# Side-chain replacements in a minibinder against S-adenosylmethionine tRNA ribosyltransferase

The surface that this minibinder covers on S-adenosylmethionine tRNA ribosyltransferase from Mycobacteriaceae is rich in arginine. It spans several helices and loops, including a histidine- and serine-bearing loop whose backbone is open to hydrogen bonding. The 84-residue binder meets it mainly with the first two of its three helices, using many acidic side chains.

Target sequence: MARPVTSTGGAGERLRAELCRVLDRRRRGADDAEIALGDGPMSQRLESSIRALAQHRGPHSSICPSDAARAVGGSGWRELMDDARAAARRLARSGDVEITQRGKPVDPGGDWSGPIRIRIPGP

Starting binder sequence: NKEKELKYKEEDFFFDSASYLLLKFIDIVSARGIDPKYLTQMDEMLEGFDEEFAKAPLSKKEAVVEKMIKELKDFIIKVVKLNQ

The two are predicted to dock like this:
């Protein structure tokens, strides 16, 4: 049997570290990273996590809703998934991010299903 | 229940592996000035694996993750070699 190459439970720590780097380097998204890492309302932390992570990944990469939930939710991140998806839809409606499937933008209000990606809008 | 626990274990295996390899690749591309088009290619590969994993029965999900790990590692190695 092939051995797993990943450490146990490390993705949330890696994603939180990503937010810390955004904050520490005073990059675009640093205000959002500070909010995501803070102790304010979870819906605001999820929105800010999405904006900060998507900005950090840049126009050639993306995140999924579970990246945001894992980054701020600790062991309870699964309980945040509906809230993370809702936050992504709100941000896409406002133009802050773009939701895609199979590389194509989808209507943030649509009834699509399955995996999605979230990225900064194209230039 | 045992089925739910196994499902979560396989989901974590998938996400942790994909996250680790993607973040490692982003760092490599940035540090070496590699053409960012390869990040787009990896994003497309991950999107395909997301779909394959979601569709796979629980008994085959581990194999999907192992396939993803191999293909992503092979892709990273190829890109690095092409850009030396």
């Amino acid at each position: 049997m092939a051995r797993p190459v990943t450490s146990t439970g490390g993705a949330g720590e890696r994603l939180r570290a990503e937010l810390c780097r955004v904050l520490d380097r005073r990059r675009r998204g640093a205000d959002d990273a500070e909010i995501a890492l803070g102790d304010g309302p979870m819906s605001q932390r999820l929105e800010s996590s999405i904006r900060a992570l998507a900005q950090h990944r840049g126009p050639h990469s993306s995140i999924c809703p579970s990246d945001a939930a894992r980054a701020v939710g600790g062991s309870g991140w699964r309980e945040l998934m509906d809230d993370a998806r809702a936050a992504a839809r709100r941000l896409a409606r406002s133009g802050d991010v773009e939701i895609t499937q199979r590389g194509k933008p989808v209507d943030p209000g649509g009834d699509w299903s399955g995996p999605i990606r979230i990225r900064i809008p194209g230039p | 229940n045992k089925e739910k626990e196994l499902k979560y274990k396989e989901e974590d295996f998938f996400f942790d592996s994909a996250s680790y390899l993607l973040l490692k690749f982003i760092d490599i591309v940035s540090a070496r000035g590699i053409d960012p088009k390869y990040l787009t290619q990896m994003d497309e590969m991950l999107e395909g694996f997301d779909e394959e994993f979601a569709k796979a029965p629980l008994s085959k999900k581990e194999a999907v993750v192992e396939k993803m790990i191999k293909e992503l590692k092979d892709f990273i190695i190829k890109v690095v070699k092409l850009n030396q």

All structures and outcomes here come from computational prediction, and none from experiment. Each round compares a variant with the baseline, the best design up to that point. Target residues are always identified as such; all others belong to the binder.

## Acidic side chains and the target's arginines

Round 1 makes the replacement D16->Q in helix 1, and predicted affinity falls. D16 forms a backbone hydrogen bond with target R14, whereas Q16 only grazes target G10, A11 and R14. A short, negatively charged side chain probably suits this basic neighbourhood better than a longer, neutral one.

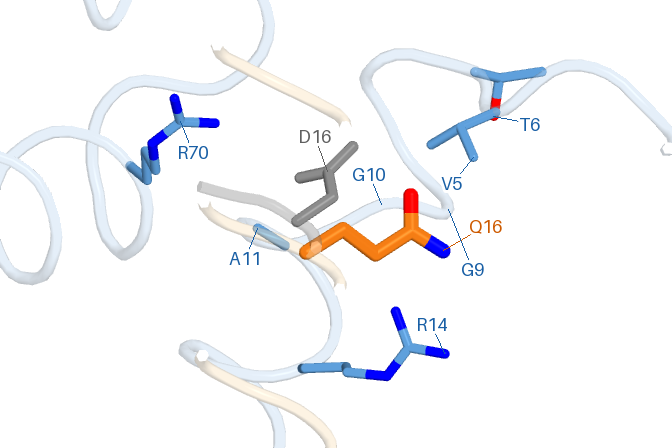
D16->Q near target G10, A11 and R14, with the old side chain in gray, the new one in orange and target residues in blue. In every panel, a dashed line is a polar contact in that particular model; the description keeps to bonds found in a majority of the models.

Round 2 combines E11->W with E51->Q, and predicted binding is much weaker. In the baseline, E11 forms a salt bridge with target R78, and E51 with target R102. The variant cannot be placed reliably on the target. Removing charge pairs from both helices may be responsible, but the share of each replacement is unknown.

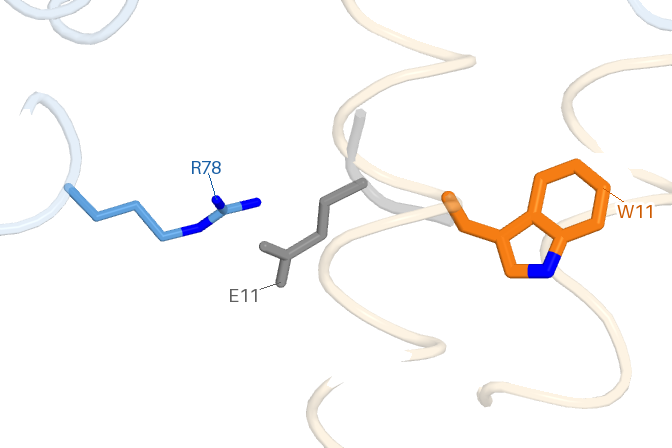
E11->W beside target R78, with the variant laid onto the earlier design's pose.

## Around the target's H56 to S62 segment

In round 3, L39->S in helix 2 is predicted to be neutral. Leucine rests against target H60, which serine hardly reaches. Elsewhere, D16 gains contact with target G10, Y20 and L23 leave target R14, and D50 loses its salt bridge to target R117. The contacts do not explain why these losses cost so little. The starting design remains the baseline.

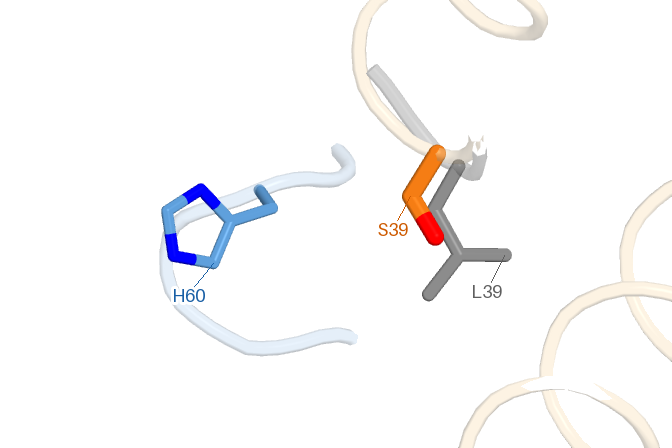
L39->S next to target H60.

Round 4 introduces S30->R in helix 1, and predicted affinity rises. Serine has no lasting contact with the target, but arginine hydrogen-bonds to the backbone of target H56 and R57. Its long side chain ends in a guanidinium group well suited to backbone carbonyls, which may explain how a positive residue helps on a positive surface. E10 also gains a salt bridge to target R3. R30 is carried forward.

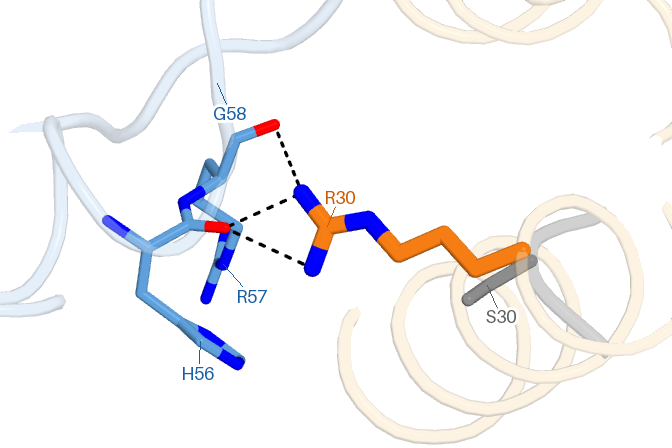
S30->R alongside target H56, R57 and G58.

## The binding face of helix 1

The replacement F13->L, in round 5, leaves predicted binding essentially unchanged. Phenylalanine lies against target R3 and P4, while leucine makes no persistent contact. The salt bridge from E10 to target R3 disappears and one from D16 to target R14 appears, possibly in compensation. The baseline keeps F13.

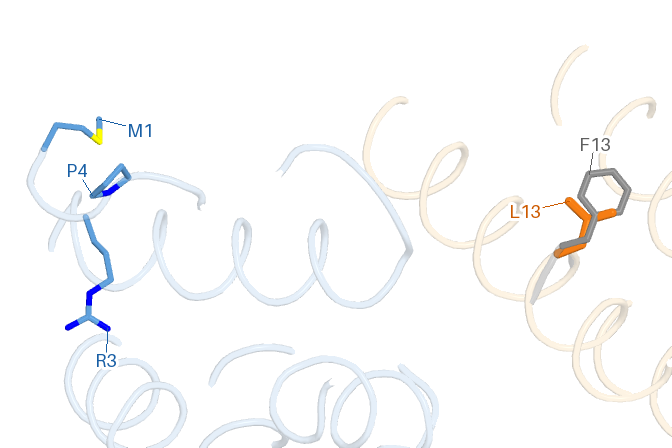
F13->L with target M1, R3 and P4.

Round 6 tests L23->K, which is also predicted to be neutral. Leucine contacts target R14 and R57, whereas lysine sits loosely near target R78 and D82 because the binder adopts a different pose. The result therefore says little about how lysine would fit the original site, and it is not retained.

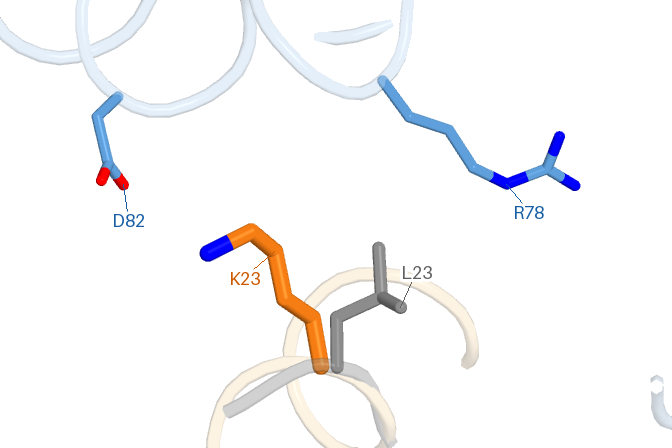
L23->K near target R78 and D82, with the old binder laid onto the new pose.

In round 7, D12->P and E62->N together are predicted to destabilize the complex greatly. D12 loses its salt bridges to target R70 and R78, and E62, in helix 3, loses its bridge to target R3. Nearby Y8, E10 and E11 also lose contacts, although D16 pairs with target R14. Proline may distort helix 1 as well as removing a charge, but neither replacement is tested alone.

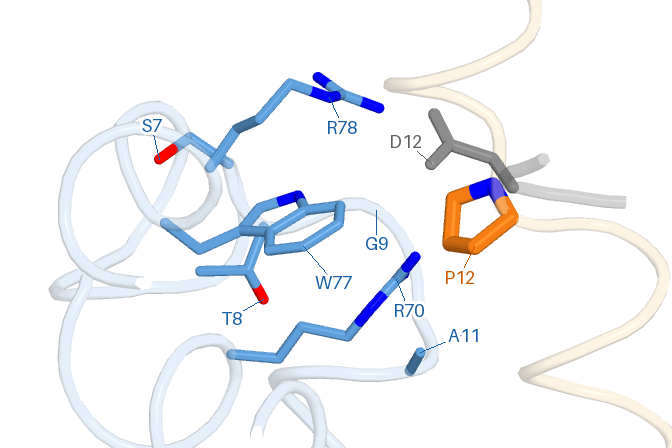
D12->P among target A11, R70, W77 and R78.

## Position 30 and the early turns of helix 1

Round 8 makes the replacement R30->K, which is predicted to diminish binding. Lysine keeps the positive charge but gives up the hydrogen bonds to the backbone of target H56 and R57, and it lies close to the similarly charged target R27. This suggests that arginine contributes through its hydrogen-bonding geometry more than its charge.

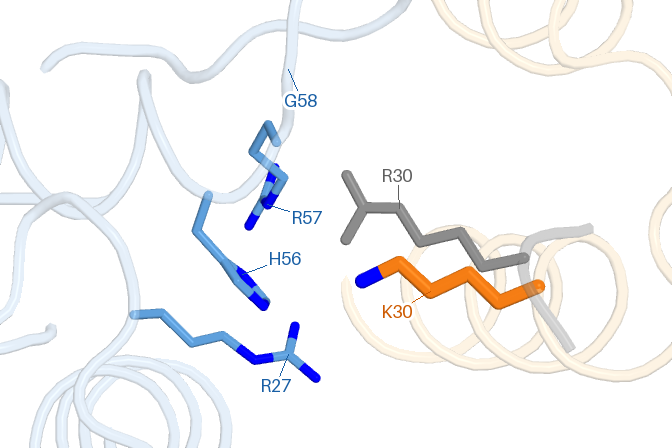
R30->K with target R27, H56 and R57.

With R30->H in round 9, predicted binding is weaker. Histidine holds no steady contact with the target, probably because it is too short to reach the backbone that arginine engages. E10 and F13 also lose their contacts with target R3.

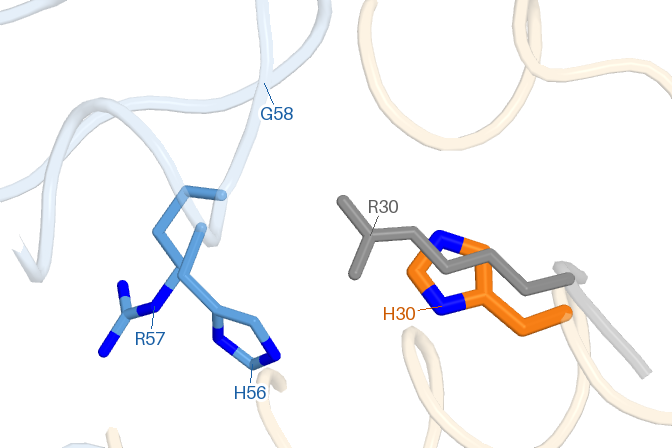
R30->H beside target H56, R57 and G58.

Round 10 pairs D12->Q with R30->W, and predicted affinity falls sharply. The variant lacks both the carboxylate that pairs with target R70 and R78 and the arginine that reaches target H56 and R57. No dependable pose emerges, so the new contacts are unknown, and the loss cannot be divided between the replacements.

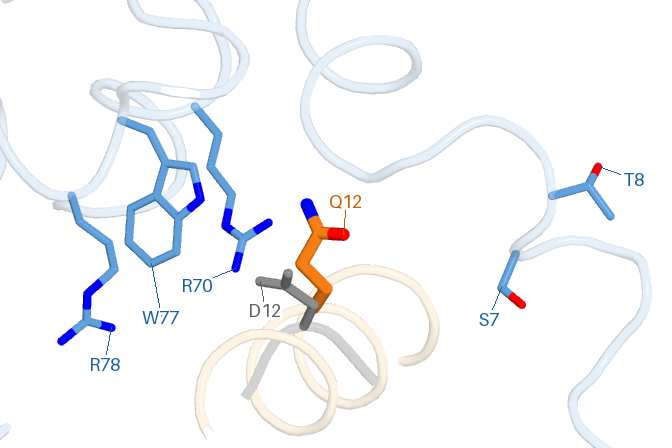
D12->Q near target R70, W77 and R78.

In round 11, Y8->E and E10->K are jointly predicted to be neutral. E8 preserves the tyrosine's contact with target R78 and adds a salt bridge and a backbone hydrogen bond to it. K10 gives up the salt bridge to target R3, and F13 and E47 lose some contacts. Gains and losses may cancel, and the baseline stays as it is.

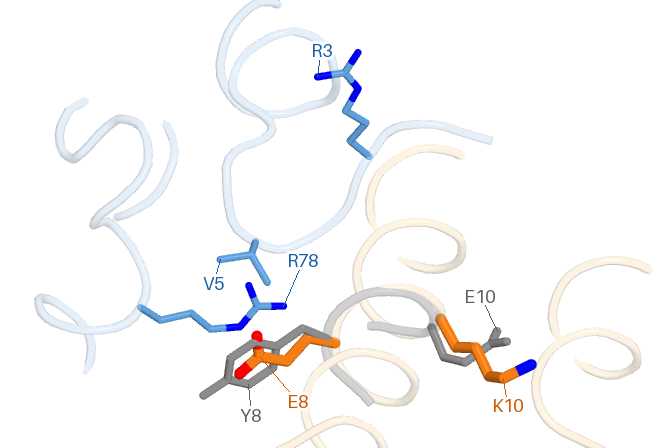
Y8->E and E10->K with target R3, V5 and R78.

## Where both helices approach the H60 loop

Round 12 tests L39->A, which is predicted to be deleterious. Alanine still touches target H60, as leucine does. T40 and D43 gain hydrogen bonds to the target loop, while E47 loses one to target G103. These contacts offer no clear explanation, and small size alone is not one either, since serine is tolerated here in the starting design.

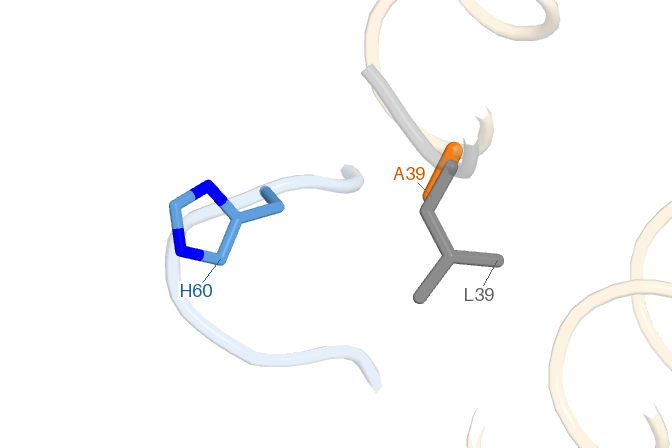
L39->A next to target H60.

In round 13, R30->N is predicted to diminish binding. Asparagine can donate hydrogen bonds, but it makes no lasting target contact, and new contacts from E51 to target R102 and from A54 to target P115 do not make up the difference. Taken with serine, lysine and histidine, this suggests that the position needs both the reach and the head group of arginine.

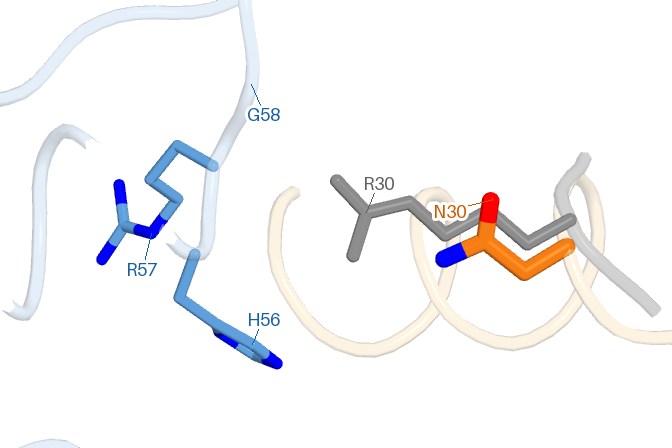
R30->N alongside target H56, R57 and G58.

Round 14 combines I26->V with L39->F, and predicted binding is far weaker. Valine loses the isoleucine's light contact with target R57 and S61, while phenylalanine extends from target H60 to S61. R30 also loses its hydrogen bond to the backbone of target R57. The pair may disturb the fit around this loop, though neither can be blamed individually. I26 and L39 remain.

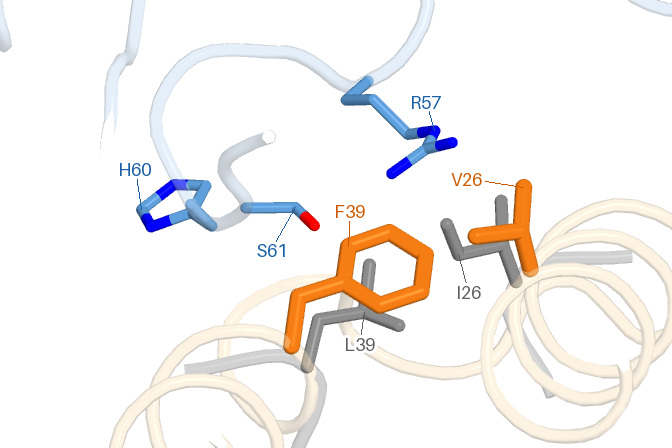
L39->F and I26->V around target R57, H60 and S61.

## Aromatic positions in helix 1

Round 15 brings Y8->W together with E66->L, and predicted affinity is about the same. Tryptophan lies against target R78 much as tyrosine does, with an added backbone hydrogen bond, and position 66 only brushes target M1 in either form. Both rings appear able to accommodate the arginine. Neither replacement is kept.

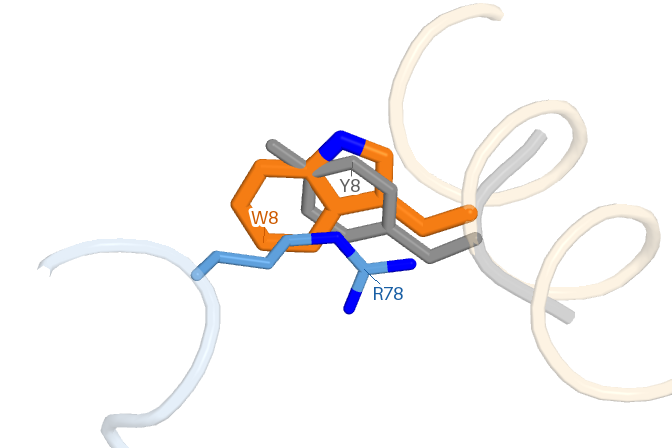
Y8->W beside target R78.

In round 16, F15->D is predicted to be strongly deleterious. Phenylalanine nestles among target A11, L15, D67 and R70, whereas aspartate keeps only a marginal contact with target R70. The pose shifts, separating Y8 and E11 from target R78 and E10 from target R3. The ring probably anchors this end of the helix through nonpolar packing that an extra negative charge cannot supply.

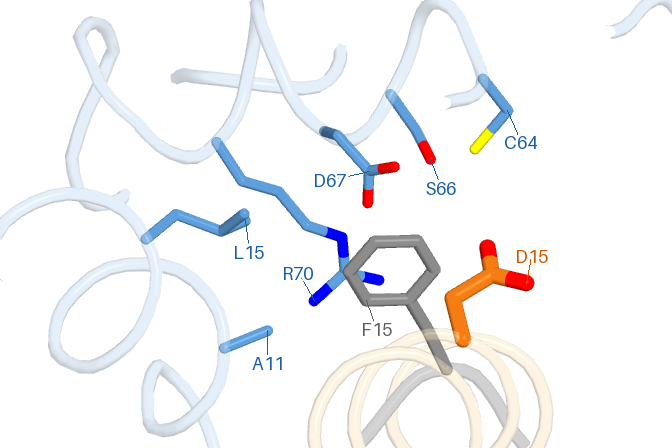
F15->D among target A11, L15, C64, S66, D67 and R70.

## From the R102 loop to the target's N-terminus

Round 17 introduces E47->S in helix 2, which is predicted to boost binding. Glutamate hydrogen-bonds to the backbone of target R102 and G103 and leans on target R117; serine only skims these residues. L46 now meets target R117, E51 settles against target R102 and F15 reaches target C64, although D43 loses its salt bridge to target R117. The smaller side chain may let its neighbours seat more closely. S47 joins the baseline.

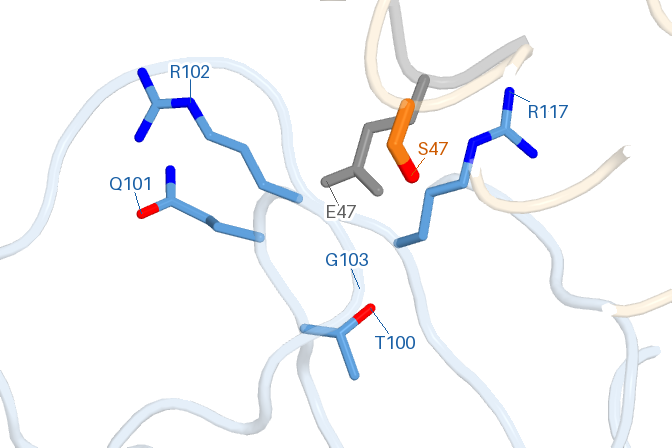
E47->S near target R102, G103 and R117.

In round 18, F13->I and L22->Q together are predicted to stabilize the complex. Where leucine makes only glancing contact, Q22 hydrogen-bonds to target R57 and the backbone of target S62. I13 keeps the contact with target R3 but not P4. F15 and I26 extend their packing, while D12 loses its bridge to target R70 and T40 a hydrogen bond to target H60. Glutamine plausibly suits this polar site, but its effect is not isolated. Both replacements are carried forward.

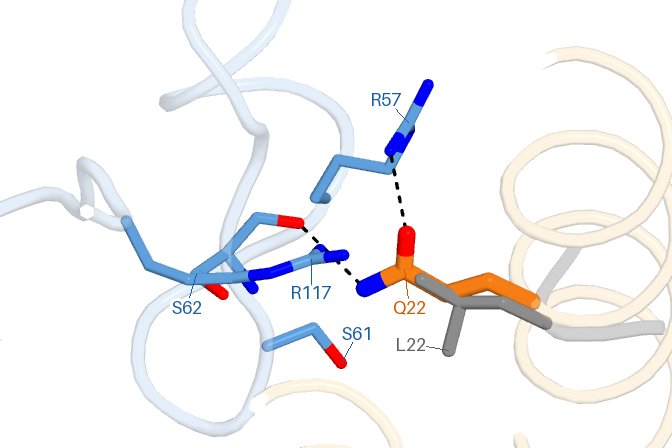
L22->Q with target R57, S61, S62 and R117.

Round 19 tests E66->A in helix 3, with no appreciable change in predicted binding. Glutamate scarcely reaches target M1, and alanine has no steady contact, as might be expected of a peripheral position. E66 is retained.

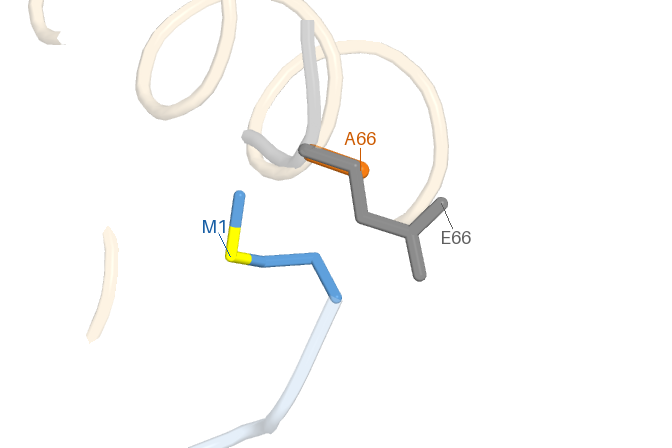
E66->A near target M1.

## The interface as a whole

The best design is the variant from round 18, which carries F13->I, L22->Q, S30->R and E47->S. Its predicted binding is far stronger than that of the starting design, and its interface is modelled with confidence.

Final binder sequence: NKEKELKYKEEDIFFDSASYLQLKFIDIVRARGIDPKYLTQMDEMLSGFDEEFAKAPLSKKEAVVEKMIKELKDFIIKVVKLNQ

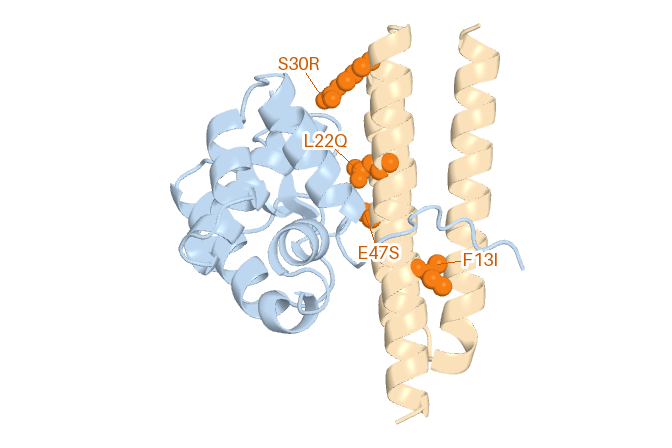
The final complex, with the target in pale blue, the binder in pale orange and side chains that differ from the start as orange spheres.

The predictions favor acidic side chains placed opposite the target's arginines. In the final model, E11 and D12 pair with target R78, D16 with target R14 and R70, D27 with target R21, D50 with target R117, E51 with target R102, and E10 and E62 with target R3. Within this charged face, position 15 appears to need a large nonpolar group, supplied by phenylalanine against target C64, S66, R70 and W77.

Along the target's H56 to S62 segment, the predictions favor hydrogen bonds to the backbone. Arginine is the best of the residues tried at position 30, and Q22, T40 and D43 extend the network while P36 and L39 lie against target H60. At position 47, a small serine is preferred to glutamate despite making less direct contact. Positions 8, 13 and 66 appear more permissive.

The changes to avoid, according to the predictions, are aspartate at position 15, glutamine at 16, the loss of arginine at 30 and alanine at 39. Proline at 12, removal of the acids at 11, 12, 51 or 62, and phenylalanine at 39 with valine at 26 also warrant caution, although the evidence against them comes only from paired replacements.